The problem here was a surface of two minds. The target's binding site is built mostly from helices, with greasy side chains lying exposed, several acidic residues along one side, and an arginine in a nearby loop. A binder has to bury the grease and answer the charges at once.

The target was the hydrogenase maturation factor HypA from Eggerthella, a protein that helps supply nickel to hydrogenase enzymes. The binder was a nanobody, a single antibody domain that reaches out with three loops, CDR1 to CDR3. Nothing below was measured: the structures are computed models, and every effect we report rests on an interface score from a structure prediction model. Residues are numbered straight along each chain, not by an antibody scheme.

Target sequence: MHEMALVHNVVEAVLEHAEDIGAKEVGAVLLTIGEGRDVVESFMQGLFAFLARGTVAERAKLVIRRVPYTVRCTCCGTVFPLNVRNASTWVCPHCAAERQYRLHAGMEFTIDRIQVVGDARLEQVG

Starting binder sequence: QVQLVESGGGLVQAGASLRLSCAASGSIDSGSRYVYGWYRQAPGKQRELVAAIPGGDDITNYADSVKGRFTISRDRAKNMVYLQMNSLKPEDTAVYYCNFAEFQRGPYTESWGQGTQVTVSS

Predicted starting complex, target first:
């Protein structure tokens, strides 16, 4: 897994967005990360702060929401959780089909939004 | 371009210590941000981050499974990165890789060593 590459991409995207909206300081970055992504969250927060030094995002906090790893049965359409380390979870709980599923959720890595410091005050025009 | 060579792996008993070394050579762009990391890969598992140390400061990060037992450190004069591994467990058995990642606005590069095997017998 490439936490360093992932965090680099997050920093780049946050700074581009902050520049587009004229933000003077980013307070938070809201991320959705699926549980199928094997990342160390504390490392991501520390690396983000390091890479964002000297930018409008240097003090921003990462707020991470995790999404359960789930699959959809290709036989009956039931969505169910799956643990890749526990073979008893590889069976559809509705129709008992074995290993007949495709990813439904849990591999996401997305920036949901950024929060700017004092953005309500900055947006008071006219 | 940075090149990395790991050393210090071996076979040890549970409870023992090892110190891994990573010799870094080559040039780092002036003004770039960079991070050294130690990763490990056990048989049948994905490569996982164990410890990281950014250049230019002393903030370190560790995987939960190694906190309190492993310490990442640098010798900046020798361009060395170390992983001190104490209280080793059979679960620590893996190939350990040194990683160097260099960051700038836009470009991203990283380098990997060839790895060093650590085997911990029970």
């Amino acid at each position: 897994m490439h936490e360093m590459a992932l965090v680099h991409n997050v920093v780049e995207a946050v700074l581009e967005h902050a520049e587009d909206i004229g933000a003077k300081e980013v307070g938070a970055v809201l991320l959705t990360i699926g549980e199928g992504r094997d990342v160390v969250e504390s490392f991501m927060q520390g690396l983000f702060a390091f890479l964002a030094r000297g930018t409008v995002a240097e003090r921003a906090k990462l707020v991470i929401r995790r999404v359960p790893y789930t699959v959809r049965c290709t036989c009956c359409g039931t969505v169910f959780p799956l643990n890749v380390r526990n073979a008893s979870t590889w069976v559809c709980p509705h129709c008992a089909a074995e290993r007949q599923y495709r990813l439904h959720a849990g591999m996401e890595f997305t920036i949901d939004r950024i929060q700017v410091v004092g953005d309500a005050r900055l947006e008071q025009v006219g | 371009q940075v090149q990395l060579v790991e050393s210090g792996g071996g076979l040890v008993q549970a409870g023992a210590s090892l110190r891994l070394s990573c010799a870094a050579s080559g040039s780092i762009d002036s003004g770039s941000r960079y991070v050294y990391g130690w990763y490990r890969q056990a048989p049948g598992k994905q490569r996982e981050l164990v410890a990281a140390i950014p250049g230019g400061d002393d903030i370190t990060n560790y995987a939960d499974s190694v906190k309190g037992r492993f310490t990442i450190s640098r010798d900046r004069a020798k361009n060395m990165v170390y992983l001190q591994m104490n209280s080793l467990k059979p679960e620590d058995t893996a190939v350990y890789y040194c990683n160097f990642a260099e960051f700038q606005r836009g470009p991203y590069t990283e380098s990997w060593g060839q790895g060093t095997q650590v085997t911990v017998s029970s």

In the starting model, CDR3 lay over the target's Met4, His8 and Glu12, while CDR1 and CDR2 covered Phe43, Leu47, Phe50 and Arg53. Each variant below was built on the incumbent, meaning the best design so far.

## Variant 1: position 103

Carrying phenylalanine 103 to leucine, the binder was predicted to bind about as well as the incumbent, which stayed in place. Phe103 sits in CDR3 and had lain against the target's Met4, His8 and Leu51. The model did not settle on a placement for the variant, so its new contacts can't be read. One plausible inference is that leucine, also bulky and greasy, was an adequate substitute.

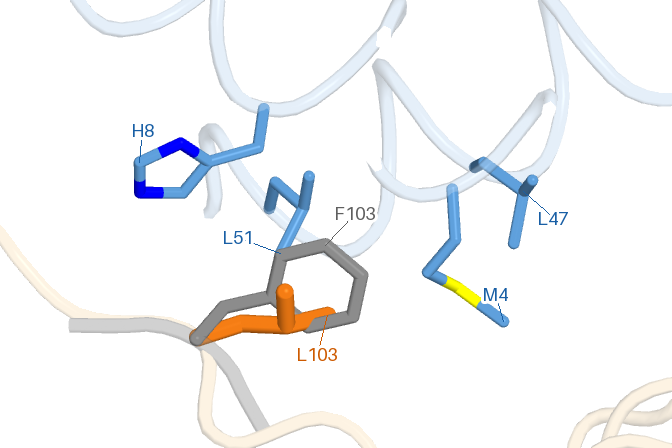
Phenylalanine 103 to leucine, with the old side chain in gray, the new one in orange, and the target's Met4, His8, Leu47 and Leu51 in blue. Only one of the repeated predictions is pictured each time, with dashes for its possible hydrogen bonds; the text counts only contacts that most of the models share.

## Variant 2: position 101

Owing to alanine 101 to leucine, the complex was predicted to weaken, and the incumbent stayed. Ala101, also in CDR3, had made a small contact with the target's Met4. Again the variant had no reliable placement. Leucine is much larger than alanine, so crowding is a reasonable suspicion, but the model gave no contacts to confirm it.

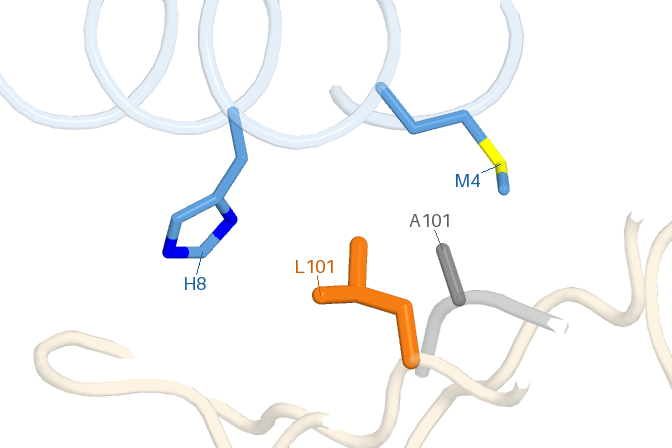
Alanine 101 to leucine, shown with the target's Met4 and His8.

## Variant 3: position 52

When we introduced alanine 52 to tyrosine, what we saw was much tighter predicted binding, and this replacement was carried forward. Ala52, in CDR2, had made only slight contact with the target's Met4 and Phe43. Tyr52 lay against Phe43 and Leu47, and its side chain hydrogen-bonded to the backbone of Leu47. Nearby, the binder's Asn61 gained a side-chain hydrogen bond to the backbone of Ser42. The likely reason is that a large aromatic side chain covered greasy surface that alanine was too small to reach.

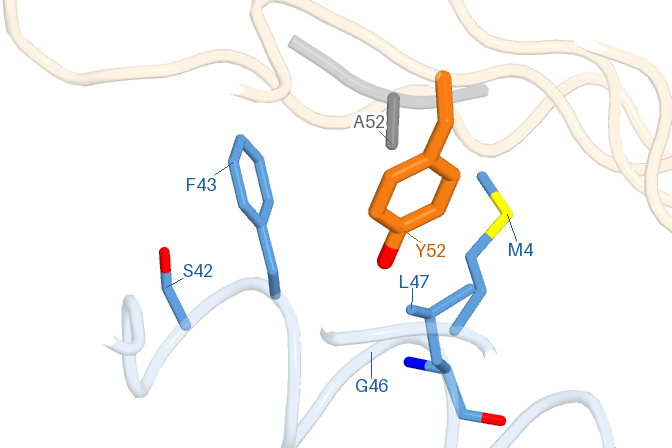
Alanine 52 to tyrosine, shown with the target's Met4, Ser42, Phe43, Gly46 and Leu47.

## Variant 4: position 108

With tyrosine 108 to proline in place, the binder appeared, by prediction, to underperform the incumbent badly. The incumbent kept its tyrosine. Tyr108, in CDR3, had rested on the target's Met4, Ala5 and His8. No dependable placement emerged for the proline variant. Our inference is that proline, small and without an aromatic ring, could not replace what tyrosine had covered.

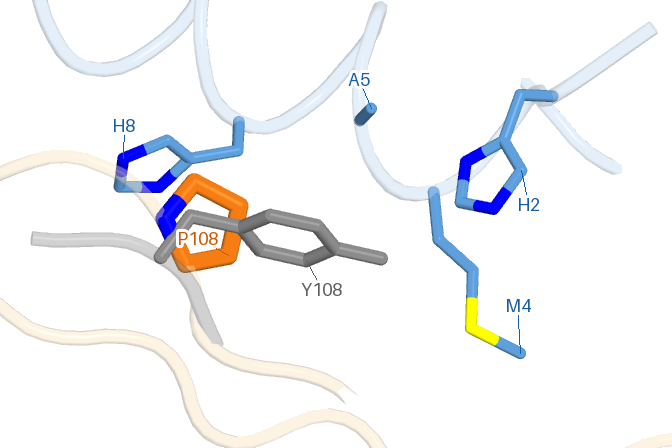
Tyrosine 108 to proline, with the variant laid onto the earlier design's pose beside the target's His2, Met4, Ala5 and His8.

## Variant 5: position 106

Entry for glycine 106 to arginine; relative to the incumbent, predicted binding deteriorated, and glycine was kept. Gly106, in CDR3, had used its backbone to hydrogen-bond with the target's His8 and Glu12. Arg106 formed a salt bridge with Glu12 instead, but the neighboring Arg105 lost its own bridge to Glu12 and its contact with Leu15. It seems the new charge replaced an existing partnership rather than adding one.

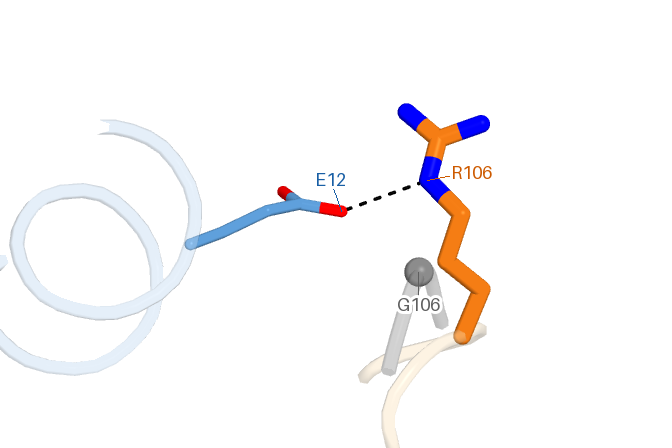
Glycine 106 to arginine, shown with the target's Glu12.

## Variant 6: positions 52, 54 and 104

Carrying tyrosine 52 to arginine, proline 54 to leucine and glutamine 104 to serine, the binder was predicted to bind far worse than the incumbent, which stayed. Arg52 kept contact with the target's Phe43 and gained a salt bridge with Glu3, but the packing on Leu47 and the hydrogen bond to its backbone were gone. Leu54 still lay on Phe50, as Pro54 had. Ser104 held nothing steadily, though Gln104 had done little more. Elsewhere, Asn61 lost its bond to the backbone of Ser42, and the binder's Arg33 ended up close to the target's Arg53, like charge near like charge. Exchanging an aromatic side chain for a charged one on a greasy patch may have hurt, but three replacements came together and none can be blamed alone.

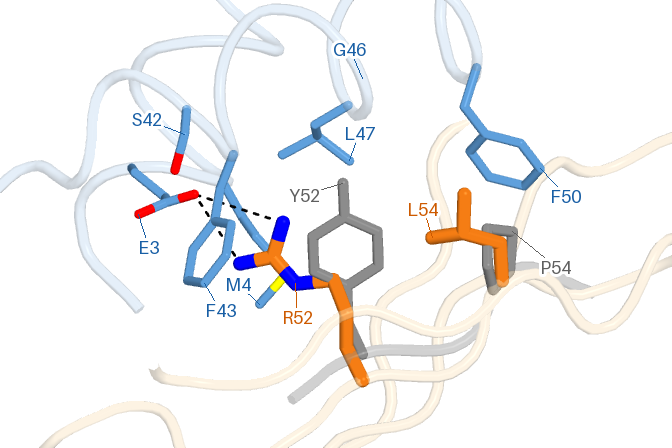
Tyrosine 52 to arginine and proline 54 to leucine, shown with the target's Glu3, Met4, Ser42, Phe43, Gly46, Leu47 and Phe50.

## Variant 7: position 105

Owing to arginine 105 to phenylalanine, the complex was predicted to weaken severely, and arginine was retained. Arg105, in CDR3, had formed salt bridges with the target's Glu12 and Glu19 and lain against Leu15. The model could not place the variant with confidence. The simplest inference is electrostatic: phenylalanine has no positive charge to offer those glutamates.

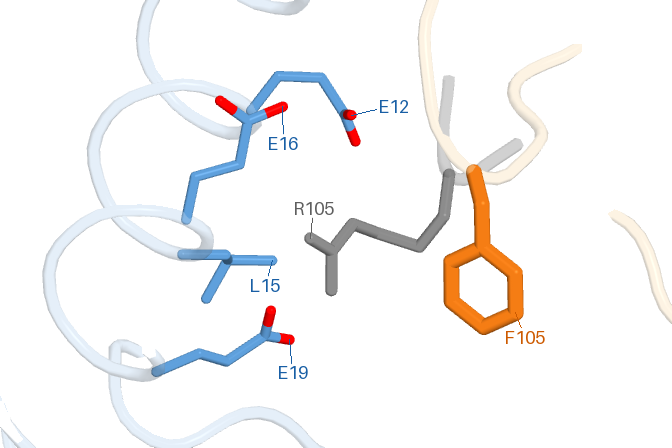
Arginine 105 to phenylalanine, with the variant laid onto the earlier design's pose beside the target's Glu12, Leu15, Glu16 and Glu19.

## Variant 8: position 54

When we introduced proline 54 to leucine, now on its own, what we saw was tighter predicted binding. Leu54 joined Tyr52 in the incumbent. Both the old and new CDR2 side chains lay on the target's Phe50, and Tyr52 even lost its hydrogen bond to the backbone of Leu47. The listed contacts therefore don't account for the gain. Leucine's larger greasy side chain may simply have suited Phe50 better.

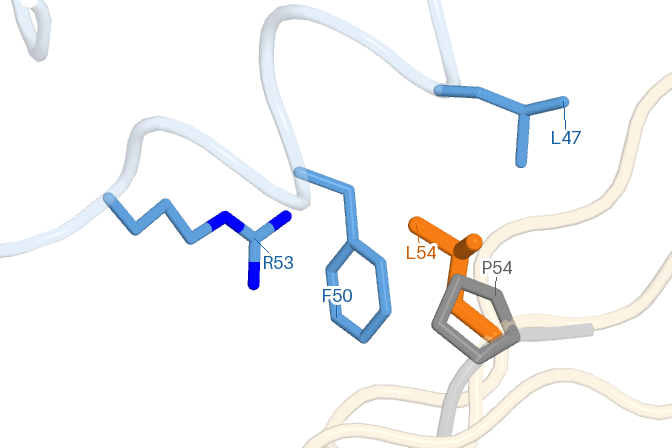
Proline 54 to leucine, shown with the target's Leu47, Phe50 and Arg53.

## Variant 9: positions 52, 54 and 108

With tyrosine 52 to alanine, leucine 54 to phenylalanine and tyrosine 108 to phenylalanine in place, the binder appeared, by prediction, to underperform the incumbent by a wide margin. None was kept. Phe54 spread across the target's Phe43, Gly46, Leu47 and Phe50, where Leu54 had touched only Phe50. Phe108 kept all of Tyr108's neighbors. Ala52, however, held on to Phe43 alone and lost Leu47. Losing the large ring at 52 is a plausible cause, in keeping with the earlier gain from adding it, but this trio doesn't isolate it.

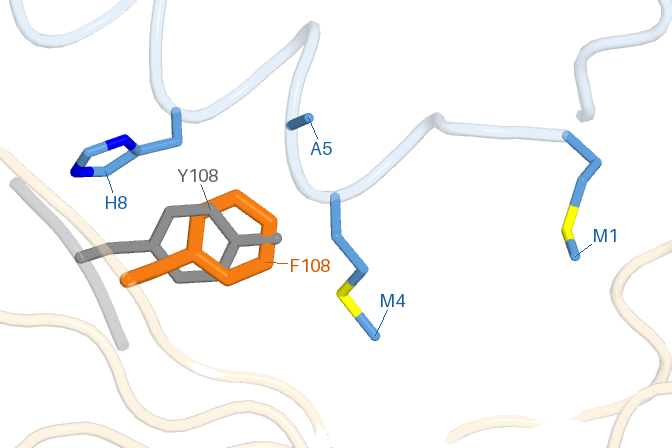
Tyrosine 108 to phenylalanine, shown with the target's Met1, Met4, Ala5 and His8.

## Variant 10: positions 57, 106 and 108

Entry for aspartate 57 to glutamate, glycine 106 to arginine and tyrosine 108 to isoleucine; relative to the incumbent, predicted binding deteriorated, and all three were dropped. In CDR2, Glu57 kept the salt bridge that Asp57 had made with the target's Arg53. Ile108 touched the same Met4, Ala5 and His8 as tyrosine. Arg106 bridged to Glu12, while Arg105 lost its bridges to Glu12 and Glu19 and its contact with Leu15. The two neighboring arginines may again have competed for the same acid, though the other replacements could have contributed.

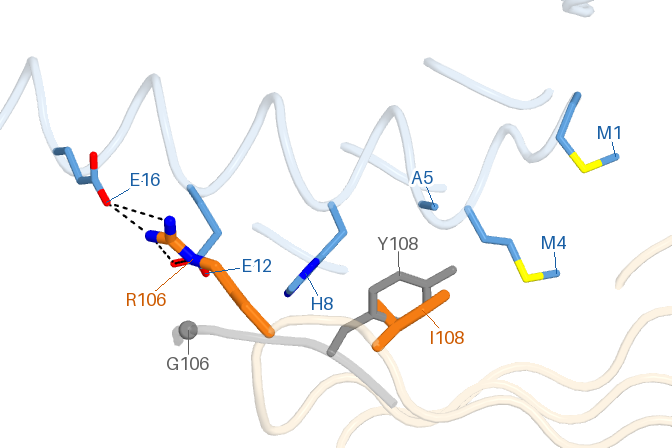
Tyrosine 108 to isoleucine and glycine 106 to arginine, shown with the target's Met1, Met4, Ala5, His8, Glu12 and Glu16.

## Variant 11: position 106

Carrying glycine 106 to arginine alone, this time beside Leu54, the binder was predicted to bind worse than the incumbent. Glycine stayed. Here Arg106 had no steady partner on the target, so competition for Glu12 cannot be the whole story. What this variant shared with the earlier arginine variants was the loss of glycine's backbone hydrogen bonds to His8 and Glu12, which may matter more.

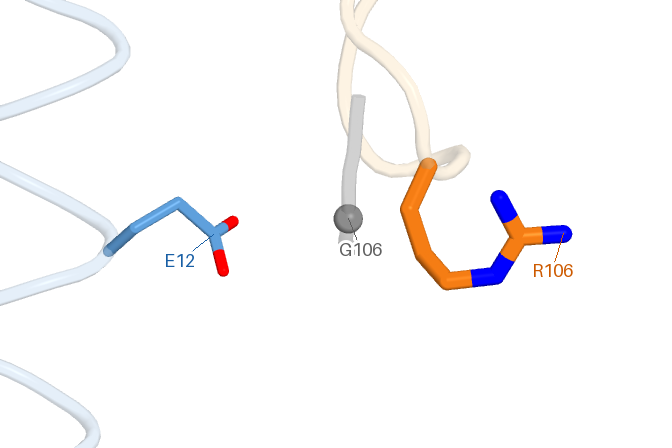
Glycine 106 to arginine, shown with the target's Glu12.

## Variant 12: position 104

Owing to glutamine 104 to arginine, the complex was predicted to stay essentially as it was, and the incumbent was unchanged. Both side chains, at this CDR3 position, made only passing contact with the target's His8 and Glu12. The added positive charge found no firm partner, which probably explains why it made so little difference.

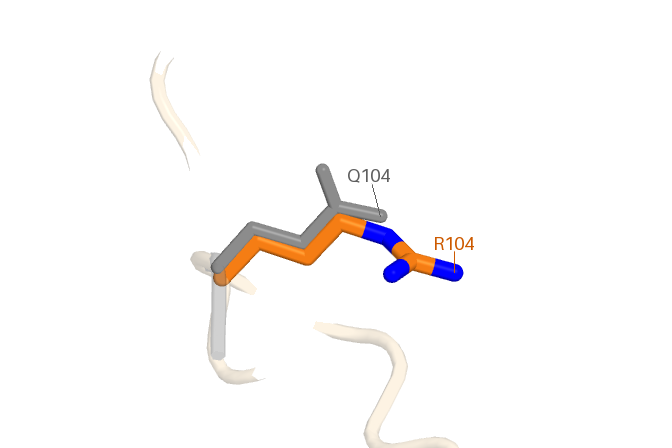
Glutamine 104 to arginine, with no target residue close enough to be drawn.

## Variant 13: positions 106, 107 and 108

When we introduced glycine 106 to lysine, proline 107 to serine and tyrosine 108 to phenylalanine, what we saw was tighter predicted binding, and all three were carried forward. Lys106 kept a backbone hydrogen bond to the target's Glu12, though not the one to His8. Ser107 supplied a backbone hydrogen bond to His8, which Pro107 had barely met. Phe108 kept Tyr108's contacts, and Arg105 now also packed against Glu12. Preserving the backbone bonding may have helped, but the gain belongs to the trio, not to any one member.

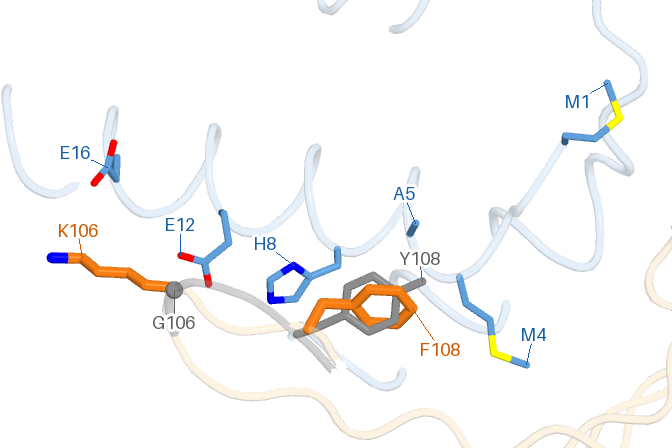
Tyrosine 108 to phenylalanine and glycine 106 to lysine, shown with the target's Met1, Met4, Ala5, His8, Glu12 and Glu16.

## Variant 14: positions 33, 54 and 110

With arginine 33 to valine, leucine 54 to tyrosine and glutamate 110 to leucine in place, the binder appeared, by prediction, to underperform the incumbent heavily. The incumbent stood. Arg33, in CDR1, had packed on the target's Phe50 and Arg53 and hydrogen-bonded to the backbone of both; Val33 kept only the packing on Phe50. Tyr54 stayed on Phe50 and added a side-chain bond to the backbone of Leu47, and Leu110, in CDR3, reached Met1. Valine cannot make arginine's side-chain hydrogen bonds, a likely part of the loss, but the three effects can't be separated.

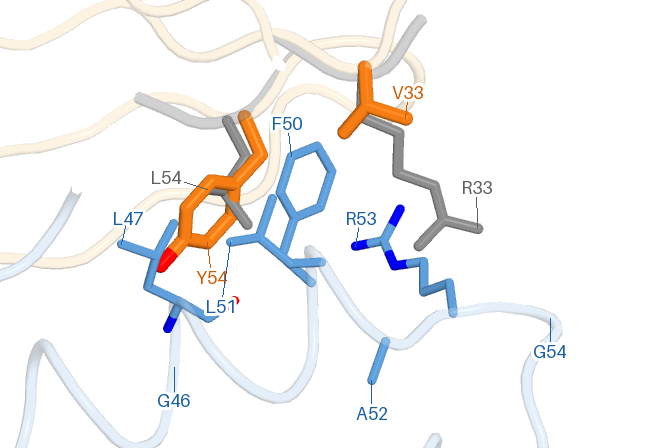
Arginine 33 to valine and leucine 54 to tyrosine, shown with the target's Gly46, Leu47, Phe50, Leu51, Ala52, Arg53 and Gly54.

## Variant 15: position 105

Entry for arginine 105 to leucine; relative to the incumbent, predicted binding deteriorated, and arginine was kept. Arg105 had bridged to the target's Glu12 and packed on Glu12 and Leu15. Leu105 held nothing steadily, and the backbone bond from Lys106 to Glu12 disappeared as well. As with phenylalanine here, a greasy side chain brought no charge to meet the acid.

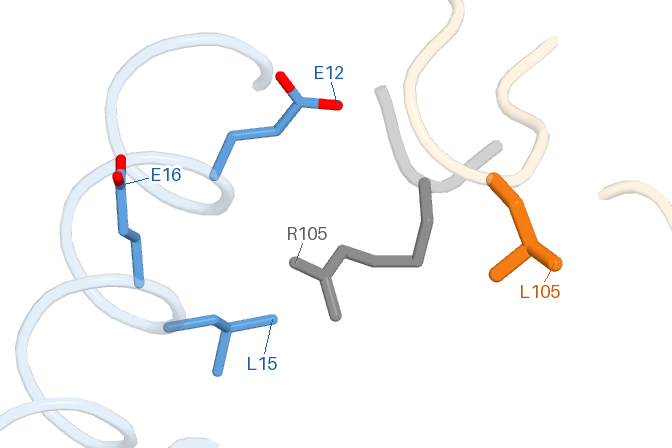
Arginine 105 to leucine, shown with the target's Glu12, Leu15 and Glu16.

## Variant 16: position 108

Carrying phenylalanine 108 to tyrosine, the binder was predicted to bind about as well as the incumbent, which kept its phenylalanine. Both rings lay on the target's Met4, Ala5 and His8. The shared aromatic ring probably matters more than the hydroxyl. It also suggests that phenylalanine was not the main source of the earlier trio's gain.

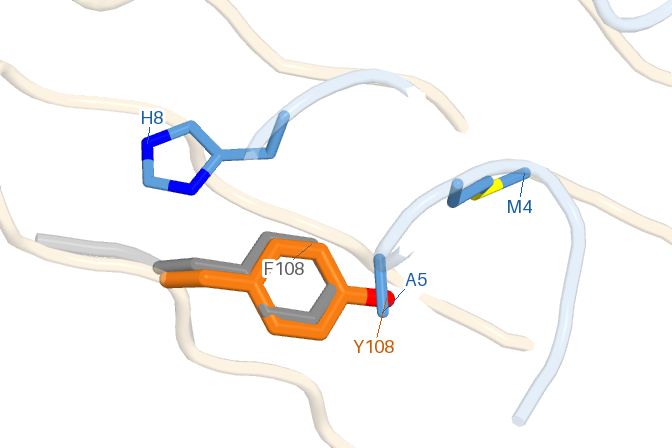
Phenylalanine 108 to tyrosine, shown with the target's Met4, Ala5 and His8.

## Variant 17: positions 57, 61 and 99

Owing to aspartate 57 to glutamate, asparagine 61 to histidine and asparagine 99 to methionine, the complex was predicted to weaken, and the incumbent stayed. Glu57 kept the bridge to the target's Arg53. Met99, in CDR3, packed on Met4, and Tyr52 gained contacts too. His61, in CDR2, still lay on Phe43 but lost Asn61's side-chain hydrogen bond to the backbone of Ser42. That loss may have contributed, yet the contacts gained elsewhere leave the result only partly explained.

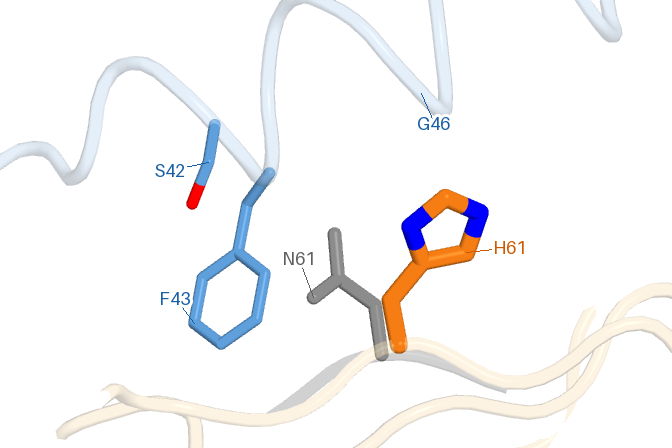
Asparagine 61 to histidine, shown with the target's Ser42, Phe43 and Gly46.

## The final design

The overall best was the incumbent from variant 13, carrying Tyr52, Leu54, Lys106, Ser107 and Phe108. It was predicted to bind far better than the starting design, with a confidently modelled interface.

Final binder sequence: QVQLVESGGGLVQAGASLRLSCAASGSIDSGSRYVYGWYRQAPGKQRELVAYILGGDDITNYADSVKGRFTISRDRAKNMVYLQMNSLKPEDTAVYYCNFAEFQRKSFTESWGQGTQVTVSS

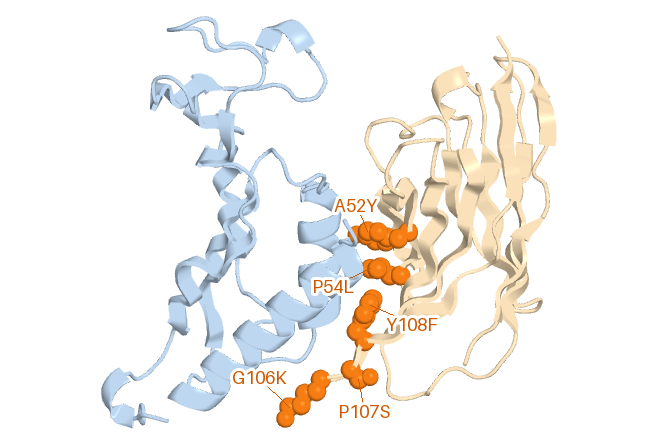
The whole final complex, with the target in pale blue, the binder in pale orange, and the side chains that differ from the start as orange spheres.

## What this target wants from a binder

The predictions favor a greasy center with charge at its edges. At 52, they favor a large aromatic side chain over Phe43 and Leu47; alanine was weaker, and arginine appeared only in a losing combination. At 54, leucine over Phe50 did better than proline, while phenylalanine and tyrosine remain unproven because they were tried only in losing groups. At 108, either aromatic ring served against Met4, Ala5 and His8, and proline should be avoided.

On the acidic side, position 105 needs arginine to meet Glu12; both greasy substitutes lost. Arginine next door at 106 is best avoided, whereas lysine was accepted alongside Ser107 and Phe108, with backbone bonds to Glu12 and His8 in place. Position 101 favors a small residue over leucine, while 103 tolerated leucine and 104 tolerated arginine.

Arg33, Asp57 and Asn61 are sensible to keep for their bonds to Phe50, Arg53 and Ser42, though their replacements were tested only in groups. The broader lesson is that a new contact is not automatically a gain: several variants added contacts and were still predicted to bind worse.